# Nanobody substitutions against an HRDC domain-containing protein

The target is an HRDC domain-containing protein from Kingella.

Target sequence: MRIGKFGDEILRVCAPFSGSLNDDLARKRLLLRELQSWCAATAQAEDVAEFRVLSKPTLRAIANKLPENMDALHHVHGLDNEKIGKYGEALIEICSRFQAE

Starting nanobody, numbered sequentially along its chain: AVQLQASGGGFVQPGGSLRLSCAASGFTFSYFVMGWFRQAPGKEREFVSAISLGGDITYYADSVKGRFTISRDNSKNTVYLQMNSLRAEDTATYYCAASAGTLRRLRLGEGINYWGQGTQVTVSS

The predicted pose of the binder on its target:
Amino acid sequence: MRIGKFGDEILRVCAPFSGSLNDDLARKRLLLRELQSWCAATAQAEDVAEFRVLSKPTLRAIANKLPENMDALHHVHGLDNEKIGKYGEALIEICSRFQAE
Amino acid sequence: AVQLQASGGGFVQPGGSLRLSCAASGFTFSYFVMGWFRQAPGKEREFVSAISLGGDITYYADSVKGRFTISRDNSKNTVYLQMNSLRAEDTATYYCAASAGTLRRLRLGEGINYWGQGTQVTVSS
Repeated sequence: MRIGKFGDEILRVCAPFSGSLNDDLARKRLLLRELQSWCAATAQAEDVAEFRVLSKPTLRAIANKLPENMDALHHVHGLDNEKIGKYGEALIEICSRFQAE
Repeated sequence: AVQLQASGGGFVQPGGSLRLSCAASGFTFSYFVMGWFRQAPGKEREFVSAISLGGDITYYADSVKGRFTISRDNSKNTVYLQMNSLRAEDTATYYCAASAGTLRRLRLGEGINYWGQGTQVTVSS
């Protein structure tokens, strides 16, 4: 990582890896936004409505659970075997960018 | 409009190298797994290589392992195929492909949303 933001980047670097409530909420909000963007792009590519890819409640459940692997996806409400088969790899790769360190 | 513009093909002697590029536009490149396929005259199109959204996971056909390297630059919306130690049997039209699905399906030629127009690679003495 090279170019960072002002202020916020300094505070993040100076703080230990945090499980604070504010950091968790911010991470979940950013992940949800990313999942929504992914969902829209996928729906466009498949020529279907976004909810046919994944519903908004399901996207929120993924962001809240932050699944680390394919097995963890089976514990997310709204994900069945078909959806995990179609999207699971993409979902885990996206979520991995938001894993706390 | 969606476009996958492949380039970098050409004529090369056996043992030589080429670098293919495939520039994407009209869709959010970073949400698509990418792959390369090839088709020689009179043969079926075959899988060459594939790469995950972030580039961390790659797959190669057995015939090209150790010689070809797939990579991507999401900031440039481009996927690459570095081809080293080229052989006559690598002669083909090379196509890039984009899928919103999985790498596993893409490796089987399934679930591909967008195809490039192809670039010709000719390896001859």

All structures and binding effects here are computed predictions, and experiments might show something different.

## Across the CDR loops

What does Y31I do in the binder's CDR1?

Prediction: The candidate ranks worse than the starting design. Y31 hydrogen-bonds to target E34 and rests against E34, S37, W38 and I94. Isoleucine has neither the ring nor the hydroxyl, which may be why no reliable binding pose emerges.

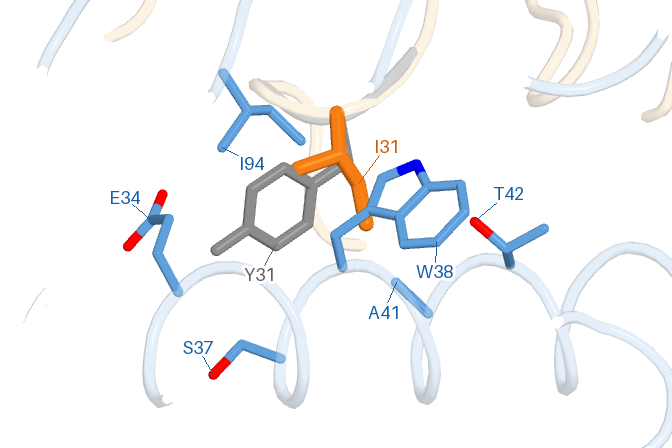
Y31I overlaid on the earlier pose, with the old side chain gray, the new one orange and target residues, including E34, S37 and W38, blue. Dashes in these pictures mark polar contacts in a single prediction; a bond that most other predictions lack is treated as absent in the text.

How does L53F fare in CDR2?

Prediction: It also ranks worse, so the starting design stays. L53 lies against target A90, E93 and I94, with a backbone hydrogen bond to E93. With the bulkier phenylalanine, the binder's placement is too uncertain to assign contacts.

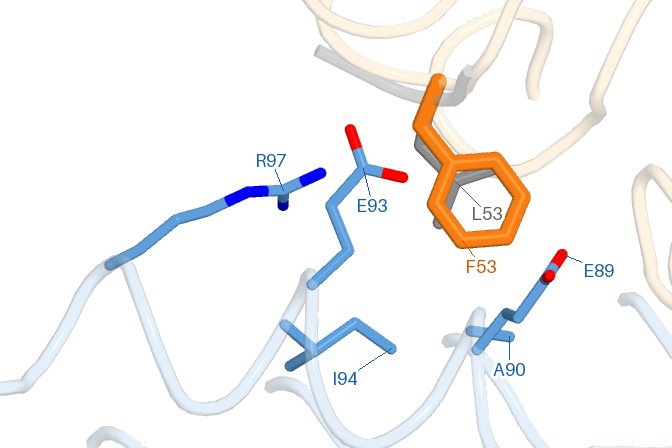
L53F beside target A90, E93 and I94.

What about T102S in CDR3?

Prediction: This candidate ranks far better and becomes the best design so far. Serine keeps threonine's hydroxyl and drops its methyl group. Both residues touch target E89, so the contacts do not explain the gain.

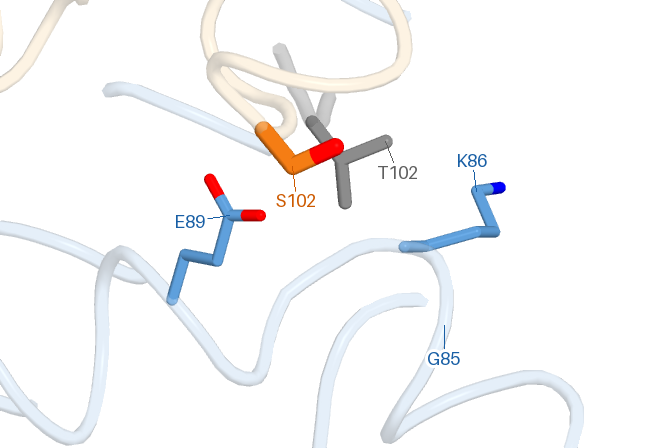
T102S near target G85, K86 and E89.

What happens when G54N adds a side chain to CDR2?

Prediction: The design ranks better, and N54 is carried forward with S102. Glycine offers only a backbone hydrogen bond to target E93. Asparagine keeps it, leans on E93 and R97, and hydrogen-bonds to S96, R97 and the E93 backbone. The backbone of binder S30 also bonds to R97. An amide can both donate and accept hydrogen bonds, which probably suits this polar patch.

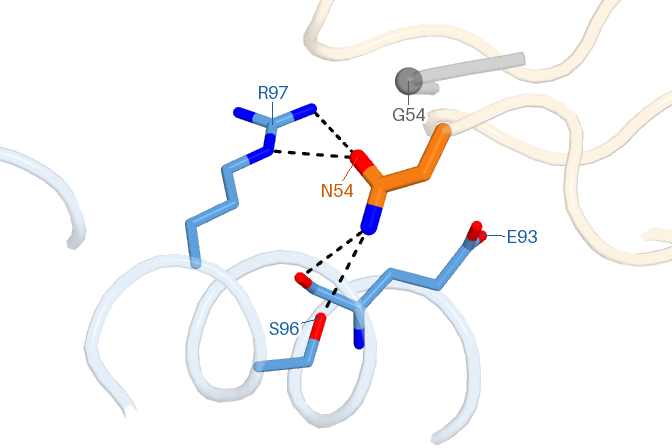
G54N with target E93, S96 and R97.

How does Y31T compare in CDR1?

Prediction: It ranks far worse. In the best design so far, Y31 hydrogen-bonds to target E34 and S37 and also touches W38 and A41. Threonine yields no dependable pose, suggesting that a hydroxyl is not enough without tyrosine's reach and ring.

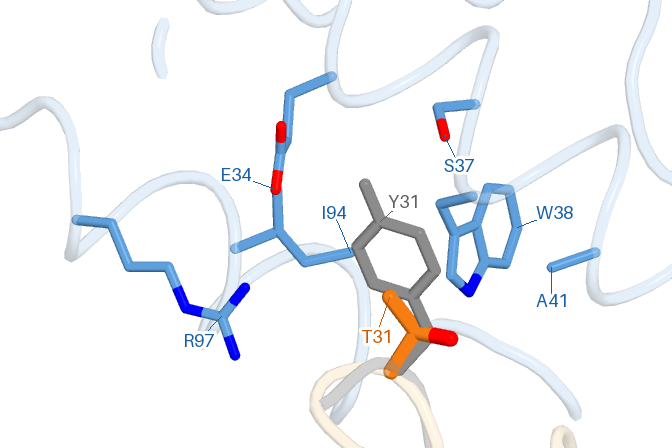
Y31T overlaid on the earlier pose, near target E34, S37 and W38.

What is the effect of N113L in CDR3?

Prediction: The ranking is far worse. N113 sits against target A45 and hydrogen-bonds to its backbone. Leucine's similarly sized side chain cannot make that bond, a possible reason the binder is no longer placed with confidence.

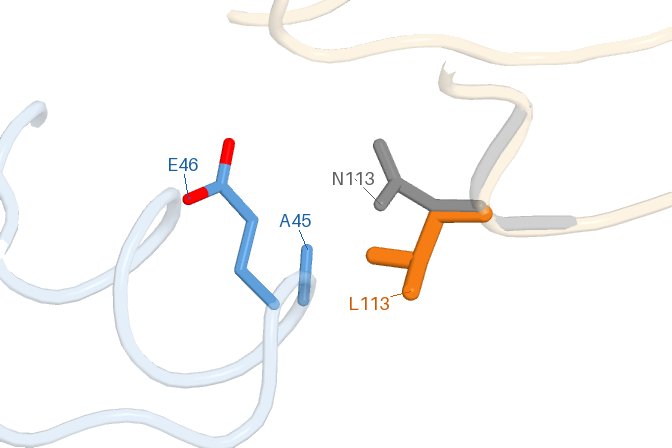
N113L overlaid on the earlier pose, near target A45 and E46.

## CDR1 and CDR2 against the target helices

Where does L53V rank?

Prediction: Far worse than the best design so far. No trustworthy pose is found. Valine is shorter and branches nearer the backbone, so it may not fill leucine's place against target A90, E93 and I94.

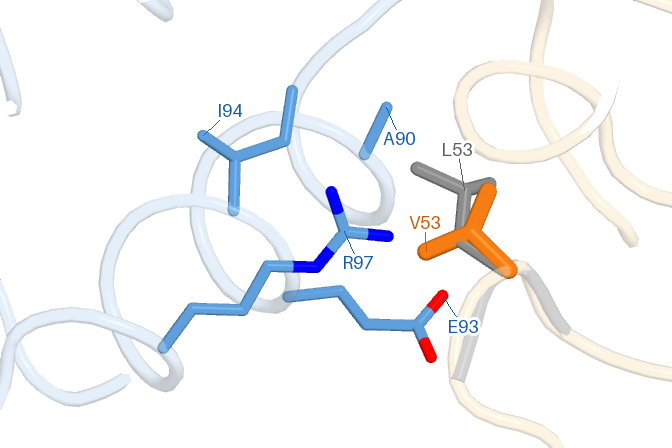
L53V overlaid on the earlier pose, near target A90, E93 and I94.

What if N54Y puts a ring in CDR2?

Prediction: The candidate ranks worse, and N54 stays. Tyrosine retains the backbone bond to target E93 and still touches E93 and R97. However, asparagine's hydrogen bonds to S96, R97 and the E93 backbone disappear, as does binder S30's bond to R97. The ring apparently does not make up for them.

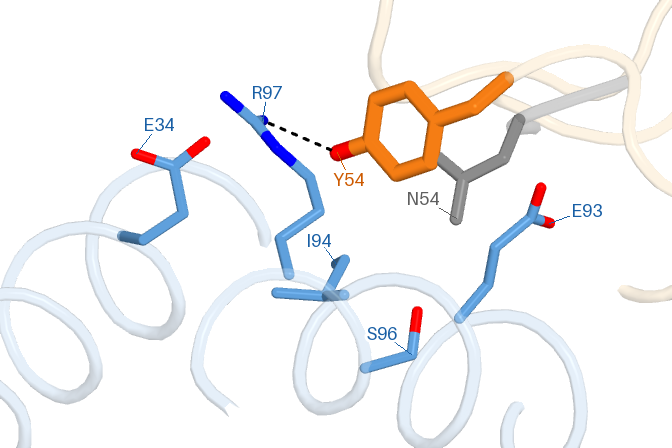
N54Y beside target E93, S96 and R97.

How does L53R, which adds a positive charge, perform?

Prediction: It ranks far worse. Arginine forms a salt bridge with target E93 and keeps leucine's contacts except I94. Around it, hydrogen bonds vanish from binder S30 to target R97 and from binder S52 and N54 to target E93. The new charge pair seems not to repay the disruption of its neighbours.

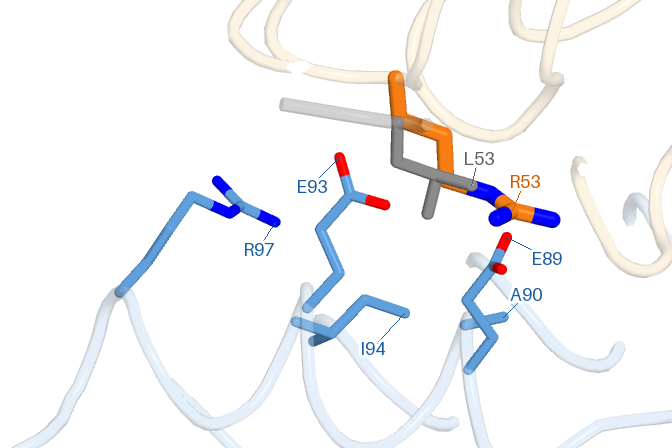
L53R among target A90, E93, I94 and R97.

What do Y31I and L53R do together?

Prediction: The pair ranks far worse. It replaces both the tyrosine facing target W38 and the leucine facing A90, and no credible pose remains. Each substitution also ranks worse alone, and nothing suggests they compensate for each other.

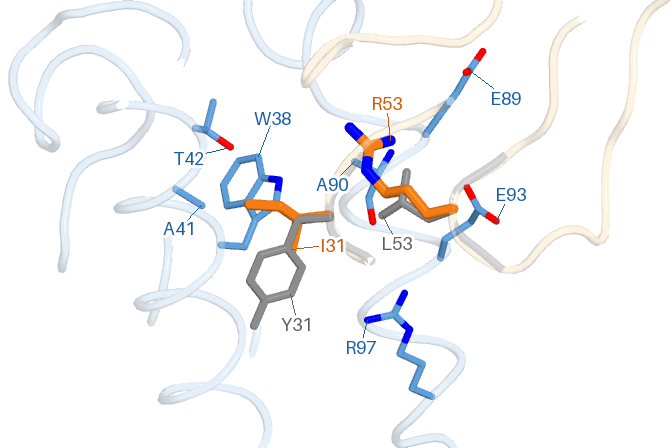
Y31I and L53R overlaid on the earlier pose, near target W38, A90 and E93.

How does L53F fare with S102 and N54 in place?

Prediction: Here it ranks far worse. Phenylalanine now has a defined pose and reproduces leucine's contacts with target A90, E93 and I94. Yet binder S30 loses its hydrogen bond to target R97, and binder N54 its bond to S96. The larger ring may nudge the loops out of position.

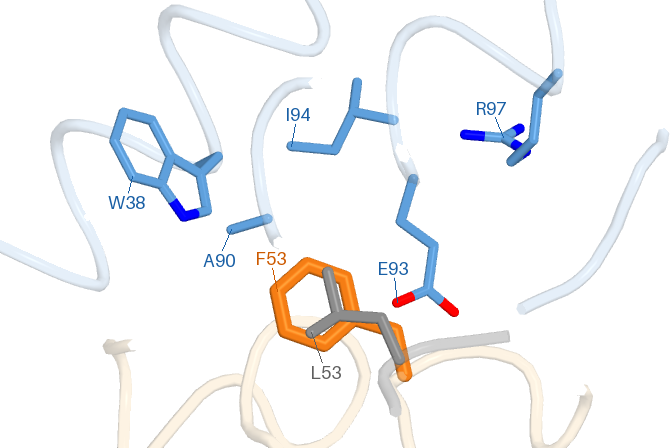
L53F with target A90, E93, I94 and R97.

What comes of Y31L in CDR1?

Prediction: This substitution ranks far worse and leaves the pose unresolved. Leucine is hydrophobic but cannot hydrogen-bond through its side chain to target E34 or S37. Together with isoleucine and threonine, it suggests that this site favors tyrosine's combination of ring and hydroxyl.

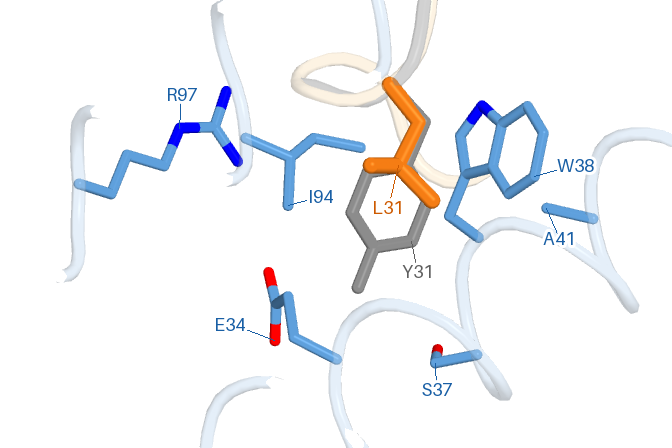
Y31L overlaid on the earlier pose, near target E34, S37 and W38.

And Y31L combined with N54I in CDR2?

Prediction: Again the candidate ranks far worse, with no reliable placement. Nonpolar side chains replace those that bond to target E34, S37, S96 and R97. Since Y31L alone ranks far worse, the effect of N54I is unclear.

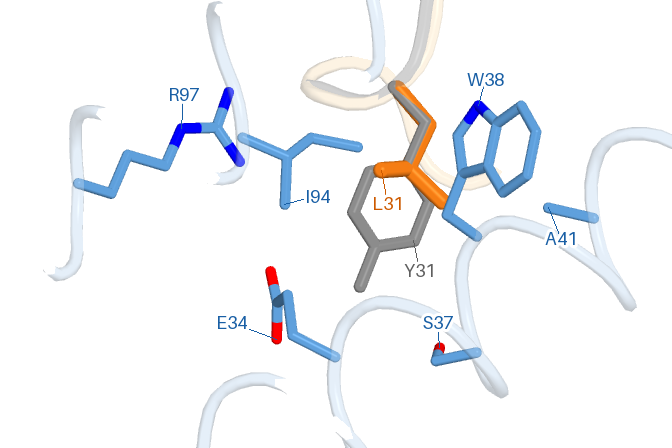
Y31L from this pair, overlaid on the earlier pose near target E34, W38 and A41.

## Around target T42, A45 and E93

What happens with V33Y in CDR1 and A100T in CDR3?

Prediction: Together they rank better, and both are kept. V33 has no steady target contact, whereas Y33 lies against E89 and A90, hydrogen-bonding to their backbones and to E93. T100 preserves alanine's contact with target T42 and adds a hydrogen bond to it. Both new hydroxyls find partners, so either substitution could contribute.

Elsewhere, binder G26, G101 and S102 gain hydrogen bonds to target Q44, A90 and E89, respectively. Binder Y31 and L53 lose their respective packing with E34 and I94, and N54 loses its bond to the E93 backbone.

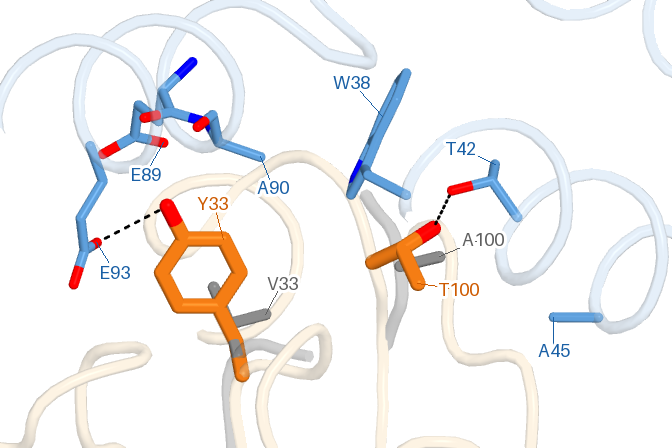
V33Y and A100T with target T42, E89, A90 and E93.

How does N113D affect the design in CDR3?

Prediction: It ranks far worse, and its pose is uncertain. By now N113 touches target A45 without a hydrogen bond, so losing that bond cannot be the cause. Aspartate has a similar shape, but its negative charge may be unwelcome near target E46.

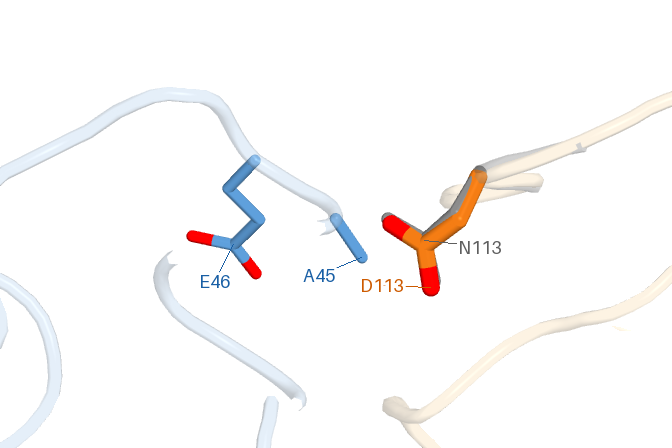
N113D overlaid on the earlier pose, near target A45 and E46.

What does N54R do in CDR2?

Prediction: The candidate ranks better, and R54 is kept. N54 at this stage holds only its backbone bond to target E93. Arginine retains that and adds packing against R97, which may help. It also puts like charges together, and binder D56 now approaches the similarly acidic E93, so the contacts only partly explain the result.

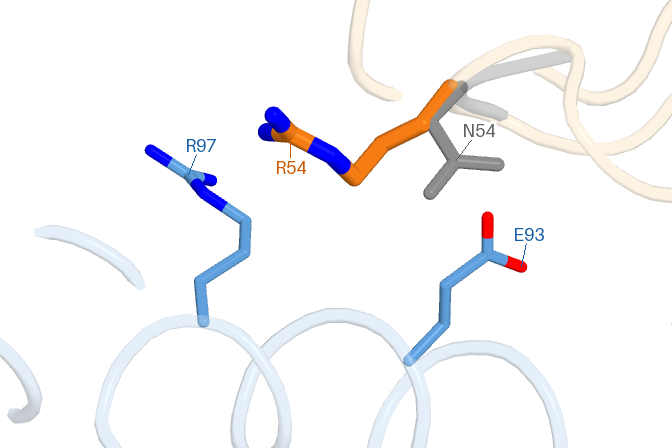
N54R beside target E93 and R97.

## The whole interface

The best design overall carries V33Y, G54R, A100T and T102S. It ranks far better than the start, and its interface is predicted with confidence.

Final sequence: AVQLQASGGGFVQPGGSLRLSCAASGFTFSYFYMGWFRQAPGKEREFVSAISLRGDITYYADSVKGRFTISRDNSKNTVYLQMNSLRAEDTATYYCAASTGSLRRLRLGEGINYWGQGTQVTVSS

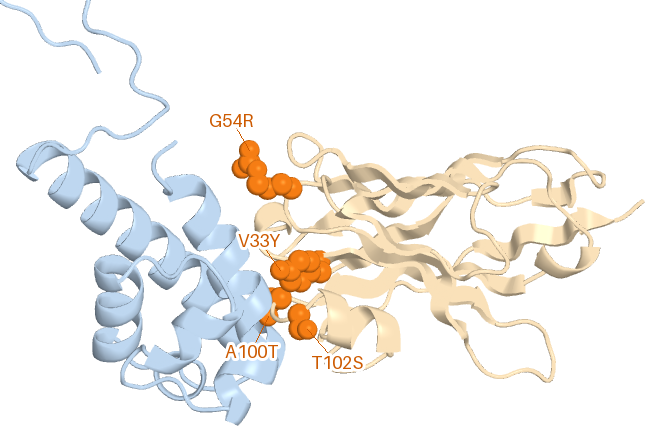
The final complex, with the target pale blue, the binder pale orange and side chains that differ from the start as orange spheres.

What does this target want from a binder?

The predictions favor close packing and hydrogen bonds along two helical stretches of the target, E34 to A45 and K86 to R97. Against the first, they favor tyrosine at binder position 31, facing E34, S37 and W38, and neutral, polar asparagine at 113, which joins binder F32 and Y114 around A45.

Against the second, they favor leucine at binder position 53 and serine over threonine at 102, while the binder's backbone at 53, 54, 101, 103 and 104 bonds to E93, A90 or E89. Position 54 does best with a flexible polar side chain that reaches target R97: asparagine or, in the final setting, arginine. Binder Y33 and T100, favored as a pair, bring hydroxyls to both stretches.

The predictions argue against smaller, nonaromatic residues at 31, against valine, phenylalanine or arginine at 53, against tyrosine at 54, and against leucine or aspartate at 113. They also suggest judging any new contact, even a salt bridge, alongside what the neighbouring residues lose.